# Reshaping a nanobody against RuvA

The target is RuvA from Acinetobacter baumannii, a subunit of the complex that drives Holliday junction branch migration. Its site consists mostly of helices and loops, offering both nonpolar side chains and exposed backbone.

Target sequence: MIGCLIGEVFALEAPTVLLNVNGVGYEIDTPLSTFCQLQKGQKVTLWTHLVVREDAQQLYGFSDAQEKTIFRTLLKVNGVGPKMALGILSTLSVELLVHTIEHDDVNTLVKVPGVGKKTAERLMIELRDRFKTLAQGTSSAAALPQIQFVSNSPVAEAEAALQSLGYKPLEAQKAVAAVKADYTESADIIRAALKSMMK

Starting nanobody, 117 residues: QLQLVESGGGLVQAGGSLRLSCTASGSTVITGWFRQGPGKEREFVAVIIVFGGRTYYVDSVKGRFTISRDNAKNTLYLQMNSLKSEDTAVYYCAAIPDLPYFTFDYWGKGTRVTVSS

Backbone model:
Amino acid sequence: MIGCLIGEVFALEAPTVLLNVNGVGYEIDTPLSTFCQLQKGQKVTLWTHLVVREDAQQLYGFSDAQEKTIFRTLLKVNGVGPKMALGILSTLSVELLVHTIEHDDVNTLVKVPGVGKKTAERLMIELRDRFKTLAQGTSSAAALPQIQFVSNSPVAEAEAALQSLGYKPLEAQKAVAAVKADYTESADIIRAALKSMMK
Amino acid sequence: QLQLVESGGGLVQAGGSLRLSCTASGSTVITGWFRQGPGKEREFVAVIIVFGGRTYYVDSVKGRFTISRDNAKNTLYLQMNSLKSEDTAVYYCAAIPDLPYFTFDYWGKGTRVTVSS
Repeated sequence: MIGCLIGEVFALEAPTVLLNVNGVGYEIDTPLSTFCQLQKGQKVTLWTHLVVREDAQQLYGFSDAQEKTIFRTLLKVNGVGPKMALGILSTLSVELLVHTIEHDDVNTLVKVPGVGKKTAERLMIELRDRFKTLAQGTSSAAALPQIQFVSNSPVAEAEAALQSLGYKPLEAQKAVAAVKADYTESADIIRAALKSMMK
Repeated sequence: QLQLVESGGGLVQAGGSLRLSCTASGSTVITGWFRQGPGKEREFVAVIIVFGGRTYYVDSVKGRFTISRDNAKNTLYLQMNSLKSEDTAVYYCAAIPDLPYFTFDYWGKGTRVTVSS
């Protein structure tokens, strides 16, 4: 598995990047959110996913590790191939995609090119649980974006942030509950909760 | 066969404005503008996702160029303001007609923009 590539942008042919890594040119397909940030001669790290088929090897690359995580999650949905997953990420930001799934917004999904009603409904059903699991288990830059559109609660933000750092939901809830009365801002709650968990 | 026809190119003084148009003969899902300056490789300028209208720009044109669509006319626009001599190029309309093949496979013949200093 090629997890990332670090090199210099040698050529750009949308949506493909030719990345020079110590004299080896890798052809990497990207979502437009990644492609449009790149310039020839730029030194970059791309988070990569390798697809190996009998007749081809294909690299997909992302400037944001979270986009790579969402891309790989999309590939687990039956009927969603790599090109469709790139199109979804190019059409919807990660934040909008997660919001769309959590609010059952099928109408937004069917606006994604190549996503018909059946595929949109499948995405809705299969991604809801996968996105919940991903938010609970991630401790790296690959964490899901925090969904803040429904709540202005510092407590809810703090619980979500601790889960993004890799703590289990019950651990995060207990730690925040222990300190929430002392603070009004989520950042302060997070710091205090982390200190309490490190005893 | 999807056909793309550009128009609106011409000669303009630095600091001036032009609006390019591109009419598509069929449905598209992602459309954009690319340009090729004298002696240079073709480069990305701006892209718009037909659904939702999400846009992307190369850094050198951000704040000066605006990509848009009129879906009723199946027409793509590029509004170019505060033009500079380095914007001199042949401008191409390009399209991705369908997602299973996420590539710009369809190109117009181009329209020339010359910015005089």

All structures and outcomes here are computed predictions, not experimental measurements. Numbering runs sequentially along each chain, without an antibody scheme. Each design adds replacements to the best binder so far, called the working design, and is compared with it.

At the start, binder F102 lies against target P15, K83, L86, G87 and S90. Binder V29, F51 and L99 gather around target P113, while binder I30, F44 and Y56 cover the target helix spanning L32 to C36.

## V29Y+F51R

After V29Y+F51R, the binder shows about the same predicted affinity as the starting sequence, which remains the working design. Tyrosine rests on target P113 as valine did. Arginine keeps phenylalanine's contact with target K111 but loses P113. Even with two positive side chains now adjacent, the combination appears tolerated.

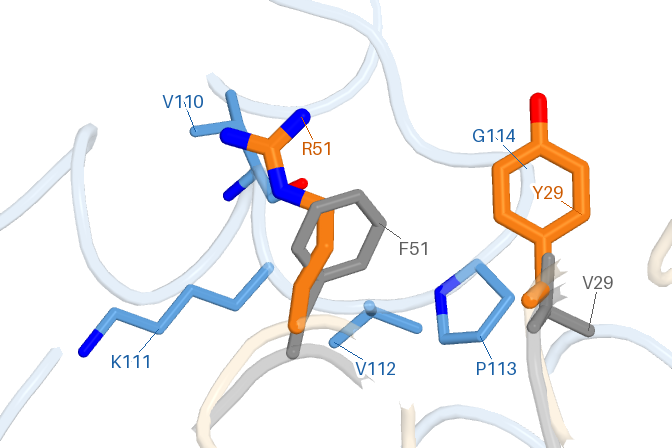
F51R and V29Y beside target K111 and P113, with old side chains in gray, new ones in orange and target residues in blue. Each close-up shows one of several predicted models, with close polar atoms joined by dashes; the discussion ignores those that don't recur across predictions.

## F51Q+L99W

The F51Q+L99W variant is predicted to engage RuvA about as strongly as the working design, and is not kept. Glutamine gives up target P113 but hydrogen bonds to the backbone of K111. Tryptophan covers target G87 and P113 just as leucine did, so its extra bulk finds no new partner.

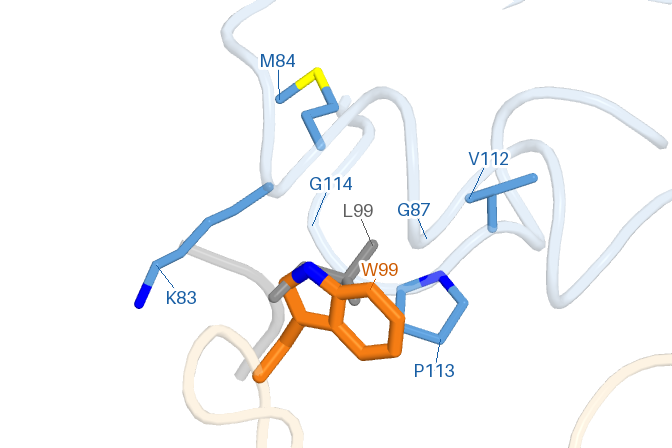
L99W near target G87 and P113.

## R54L+F102I

Per the model, R54L+F102I probably leaves affinity about level, so the working design stands. Leucine cannot make arginine's hydrogen bonds to the backbone of target L89 and L92, and instead meets target T91, L92, F149 and V150 in a shifted pose. Isoleucine at 102 reaches only target L32 and S90. New hydrogen bonds from binder T55 to target V150 and N152 may offset the losses.

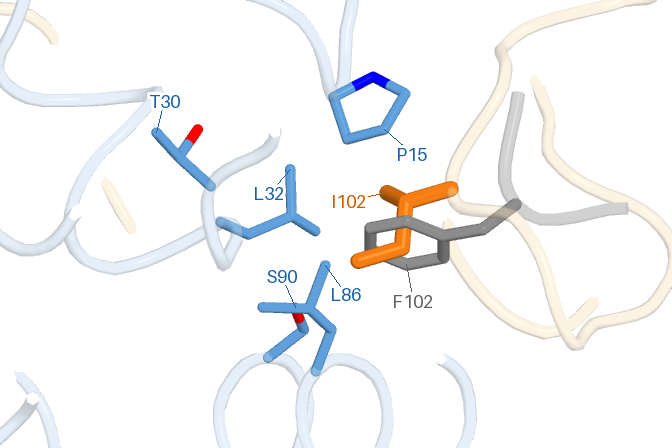
F102I near target L32 and S90, with the old binder laid onto the new pose.

## F51Y+L99E+P100W

Predicted binding after F51Y+L99E+P100W is tentatively reduced, and the design is dropped. Tyrosine adds a hydrogen bond to target T108, and tryptophan lies against target K83 and G114, where proline only grazed K83. Glutamate, however, loses leucine's packing on target G87 and P113. A charge beside that nonpolar patch may cost more than the additions return.

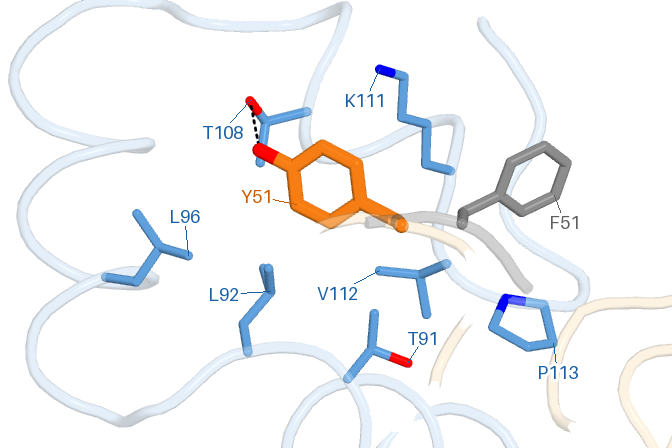
F51Y among target L92, T108 and K111.

## F51E+R54S

The computed effect of F51E+R54S on binding is negative, and neither replacement is kept. Glutamate stays against target K111 but leaves P113. Serine only brushes target T91, lacking arginine's reach to the backbone. Leucine at 54 also lost those hydrogen bonds but supplied packing in exchange, which may explain the difference.

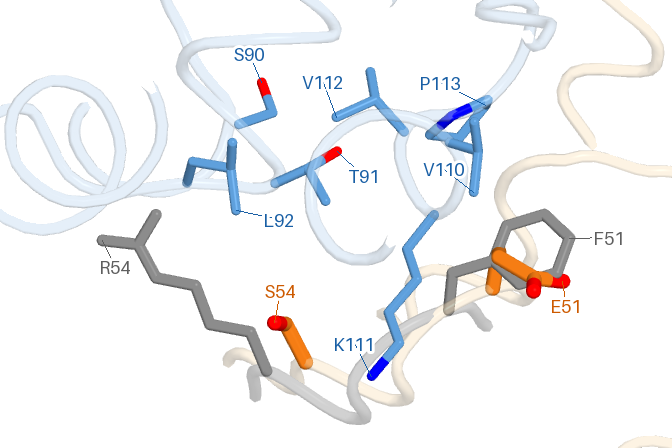
F51E and R54S near target T91, L92 and K111.

## V29Y+L99D+F102R

The binder bearing V29Y+L99D+F102R is expected to stick less well than the working design, and is set aside. The pose shifts, and tyrosine gains a hydrogen bond to target T91. Aspartate scarcely reaches target P113, while arginine leaves target P15, L86 and S90 for M84 and P113. Exchanging hydrophobic side chains for charged ones plausibly weakens this loop's fit.

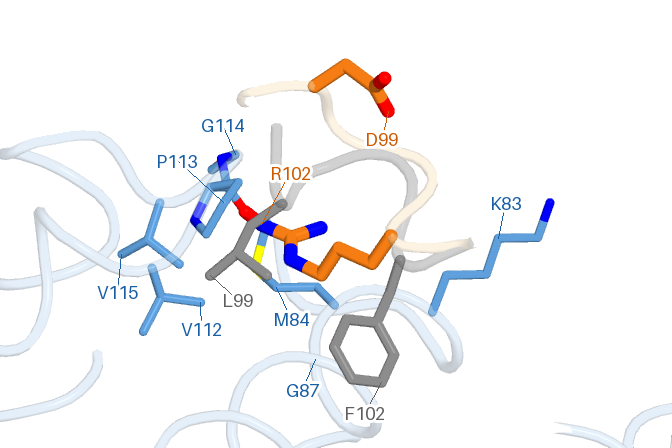
F102R and L99D near target M84, G87 and P113, with the old binder laid onto the new pose.

## Y56N+F102W+T103V

After Y56N+F102W+T103V, the binder shows a large predicted loss in affinity, and the working design stays. No reliable pose emerges, so the new contacts are unknown. Binder Y56 had covered target L32, S33 and C36, whereas T103 only skimmed target P15. Losing that ring or crowding position 102 could be responsible.

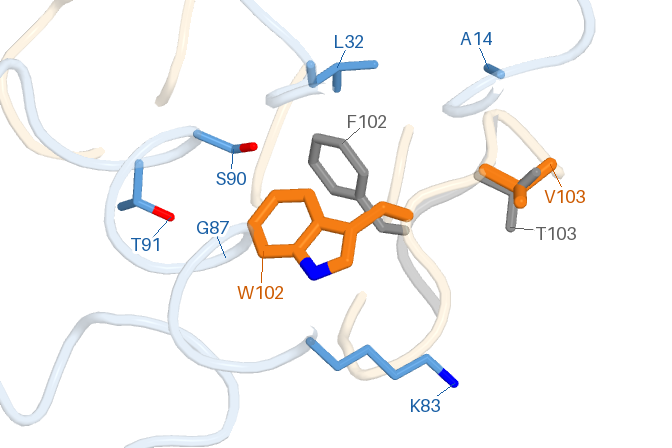
F102W and T103V near target A14, L32 and S90, with the old binder laid onto the new pose.

## F102L+F104L

The F102L+F104L variant is predicted to engage RuvA far less strongly, and is discarded. It removes the ring lying between target P15 and S90 and the ring on target A14. Leucine is still hydrophobic, so shape may matter here, but the binder's placement is too uncertain to tell.

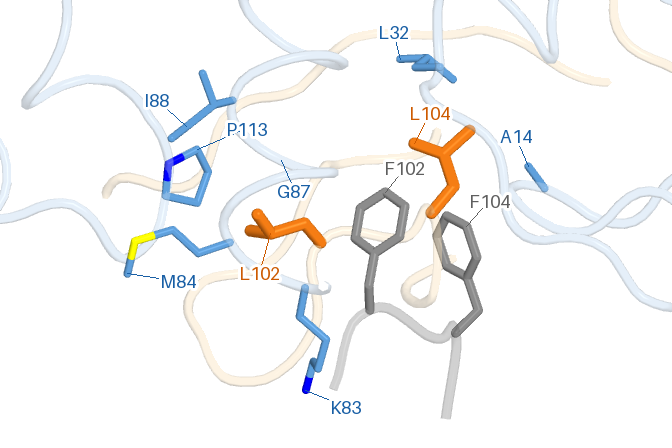
F102L and F104L near target A14, K83 and G87.

## I49L+L99F+F102V

Per the model, I49L+L99F+F102V probably lowers affinity sharply, so it is not adopted. The original residues together cover target G87, S90, T91 and P113, and the variant has no dependable pose. Valine may underfill the space at 102, though isoleucine was tolerated there, and the altered shapes at 49 and 99 may matter as much.

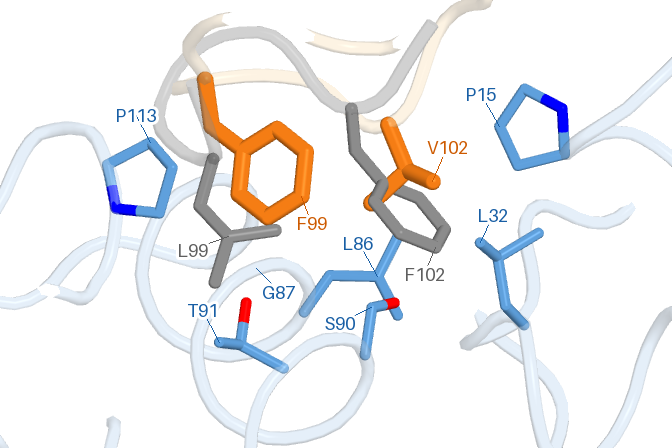
F102V and L99F near target G87, S90 and P113, with the old binder laid onto the new pose.

## F51I+G52D+L99G

Predicted binding after F51I+G52D+L99G is tentatively improved, and this becomes the working design. In a shifted pose, isoleucine keeps target K111 and trades P113 for T91 and L92. Aspartate reaches target L96, where glycine had no stable contact. Position 99 loses its side chain but forms a backbone hydrogen bond with target G114. Glycine's flexibility may permit that approach, although the three contributions cannot be separated.

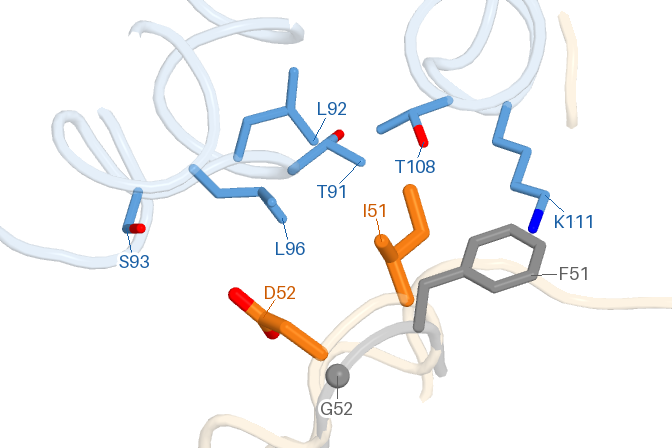
F51I and G52D near target L92, L96 and K111, with the old binder laid onto the new pose.

## I49V+D98N+F102Y

The computed effect of I49V+D98N+F102Y on binding is positive, and all three are carried forward. Valine retains the contact with target T91, while asparagine loses aspartate's hydrogen bond to target G114. Tyrosine keeps a ring against target G87 and S90, and adds hydrogen bonds to S90 and the backbone of T30 and L32. A hydroxyl that satisfies these polar groups is a plausible source of the gain.

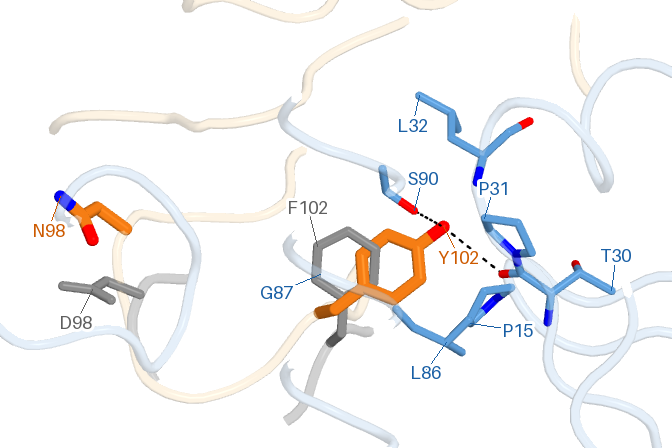
F102Y and D98N, with target P15, T30, L32 and S90.

## I51F+G99N+Y101P

The binder bearing I51F+G99N+Y101P is expected to stick far worse than the working design, and is dropped. Phenylalanine still finds packing, exchanging target T91 for L96. Asparagine loses glycine's backbone bond to target G114, and proline loses tyrosine's faint contact with target P113. Removing a glycine while adding a proline may restrict the loop that presents binder Y102.

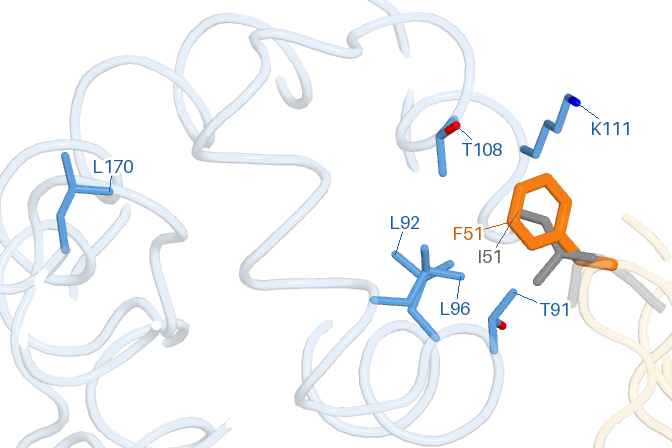
I51F among target L92, L96, T108 and K111.

## V47M+P100K+F104L

After V47M+P100K+F104L, predicted affinity is on a par with the working design, which is retained. Methionine extends from target L32 to C36. Lysine, which unlike proline has a backbone NH, makes a backbone hydrogen bond with target G114. Leucine largely loses phenylalanine's contact with target A14, and binder D52 leaves target L96, so gains and losses may cancel.

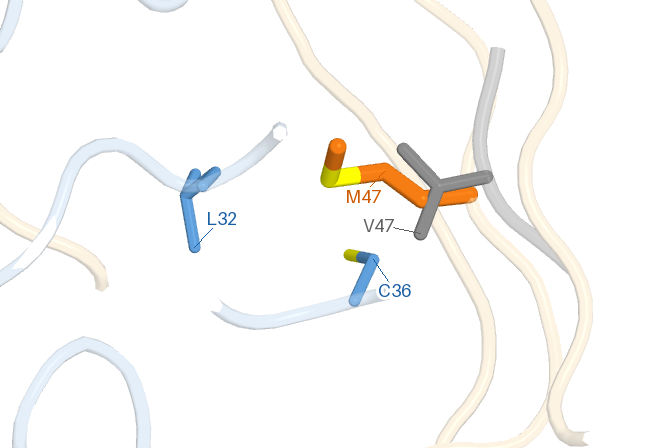
V47M beside target L32 and C36.

## V29T+P97G

The V29T+P97G variant is predicted to engage RuvA slightly more strongly, and becomes the working design. Threonine keeps target P113 but loses T91, and position 97 only grazes P113 before and after. These contacts do not explain the gain. A looser loop may be what lets binder Y101 settle on target P15 and hydrogen bond to target D29, although binder G99 loses its bond to target G114.

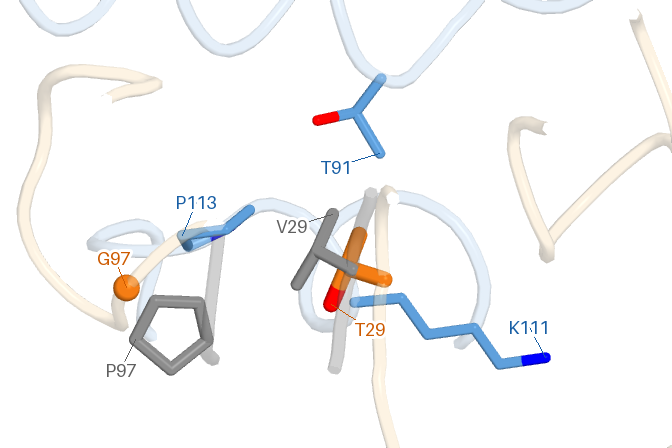
V29T and P97G near target T91, K111 and P113.

## V49S+N98Y+P100Y

Per the model, V49S+N98Y+P100Y probably lowers affinity greatly, and it is not kept. Small, polar serine loses most of valine's contact with target T91. Tyrosine at 98 remains peripheral, while tyrosine at 100 leans on target K83. Binder Y101 loses its packing on target P15 and its bond to D29, suggesting an unfavorable loop rearrangement.

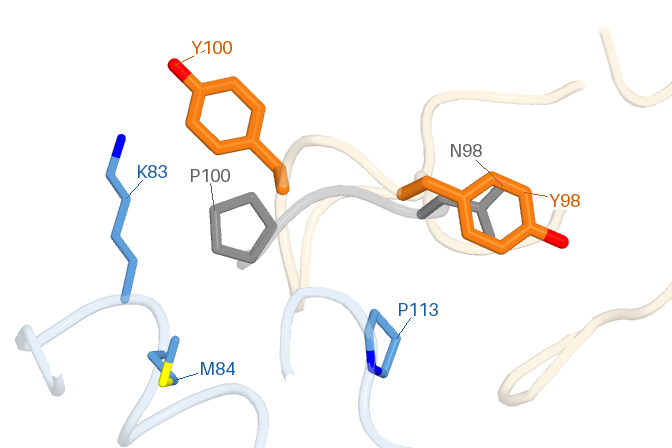
P100Y and N98Y near target K83, M84 and P113.

## V49W+D52Q+P100L

Predicted binding after V49W+D52Q+P100L appears greatly reduced, leaving the working design in place. Tryptophan spreads from target T91 to L32 and S33, glutamine adds hydrogen bonds to target S93, and leucine presses on target K83, M84 and G114. These richer contacts do not explain the loss. Added bulk may displace neighbors, since binder T29, I30 and V47 all lose packing.

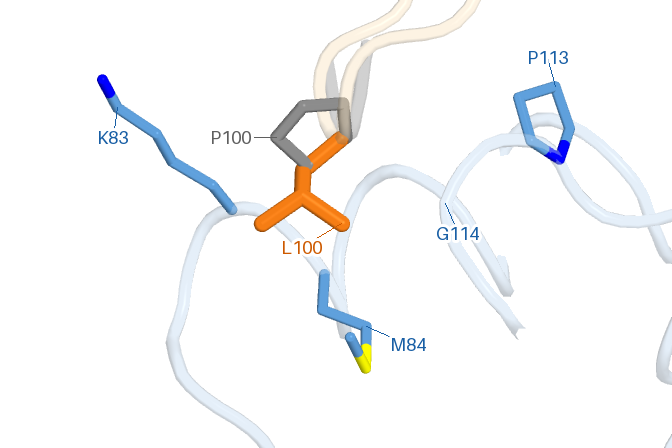
P100L beside target K83, M84 and G114.

## T29V+N98D+Y102F

The computed effect of T29V+N98D+Y102F on binding is negative, so these reversions are not kept. Valine adds contact with target K111, and aspartate makes a backbone bond to target G114. Phenylalanine still touches target P15, L32 and S90 but loses the hydrogen bonds to the backbone from T30 to L32. This supports a role for the hydroxyl without isolating it, as binder Y101 also loses its bond to target D29.

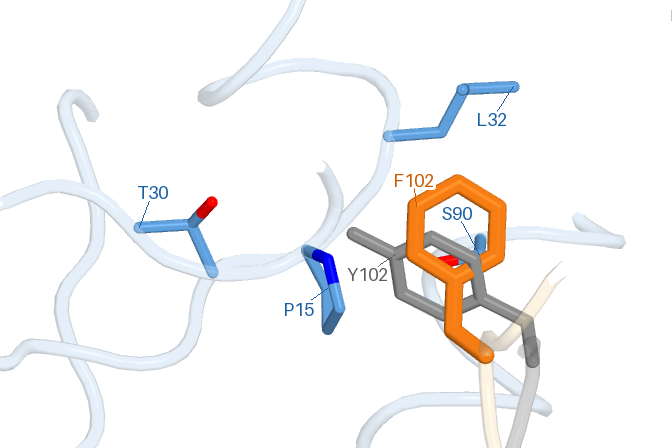
Y102F near target P15, T30, L32 and S90, with the old binder laid onto the new pose.

## The final design: V29T+I49V+F51I+G52D+P97G+D98N+L99G+F102Y

The best design overall is the one reached with V29T+P97G. It has a confidently modelled interface and is predicted to bind far better than the starting nanobody.

Final sequence: QLQLVESGGGLVQAGGSLRLSCTASGSTTITGWFRQGPGKEREFVAVIVVIDGRTYYVDSVKGRFTISRDNAKNTLYLQMNSLKSEDTAVYYCAAIGNGPYYTFDYWGKGTRVTVSS

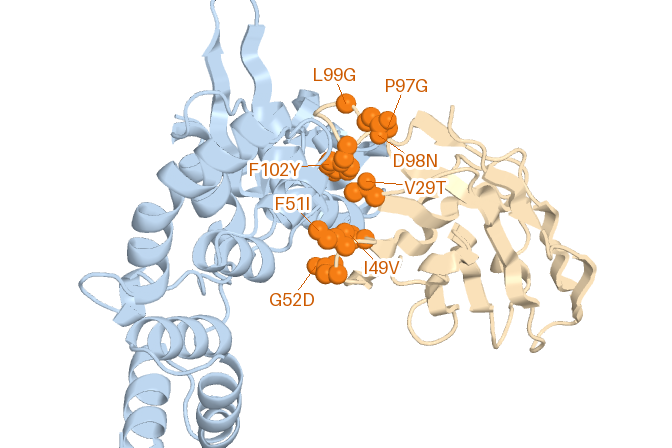
The whole final complex, with RuvA in pale blue, the binder in pale orange and side chains that differ from the start as orange spheres.

## What RuvA wants from a binder

The predictions favor aromatic rings that also hydrogen bond. Binder Y102 packs between target P15, L32 and S90 while bonding to the backbone from T30 to L32, and binder Y101 bonds to target D29. Glycines at 97 and 99 may help position both rings.

Around them, the favored design places modest hydrophobic side chains at 49 and 51, against target T91, L92 and K111. Binder I30, F44, V47 and Y56 cover the target's L32 to C36 helix, binder F104 rests on target A14, and binder R54 bonds to the backbone of target S90 and T91. Binder E41 and D59 provide polar partners for target K40 and Q39.

The predictions disfavor designs with an acidic residue at 99, a large hydrophobic residue at 100, proline at 101, or serine, leucine or tryptophan at 49. Most designs with neither phenylalanine nor tyrosine at 102 also fare poorly. Because the replacements always come in combination, each preference for a single position remains an inference.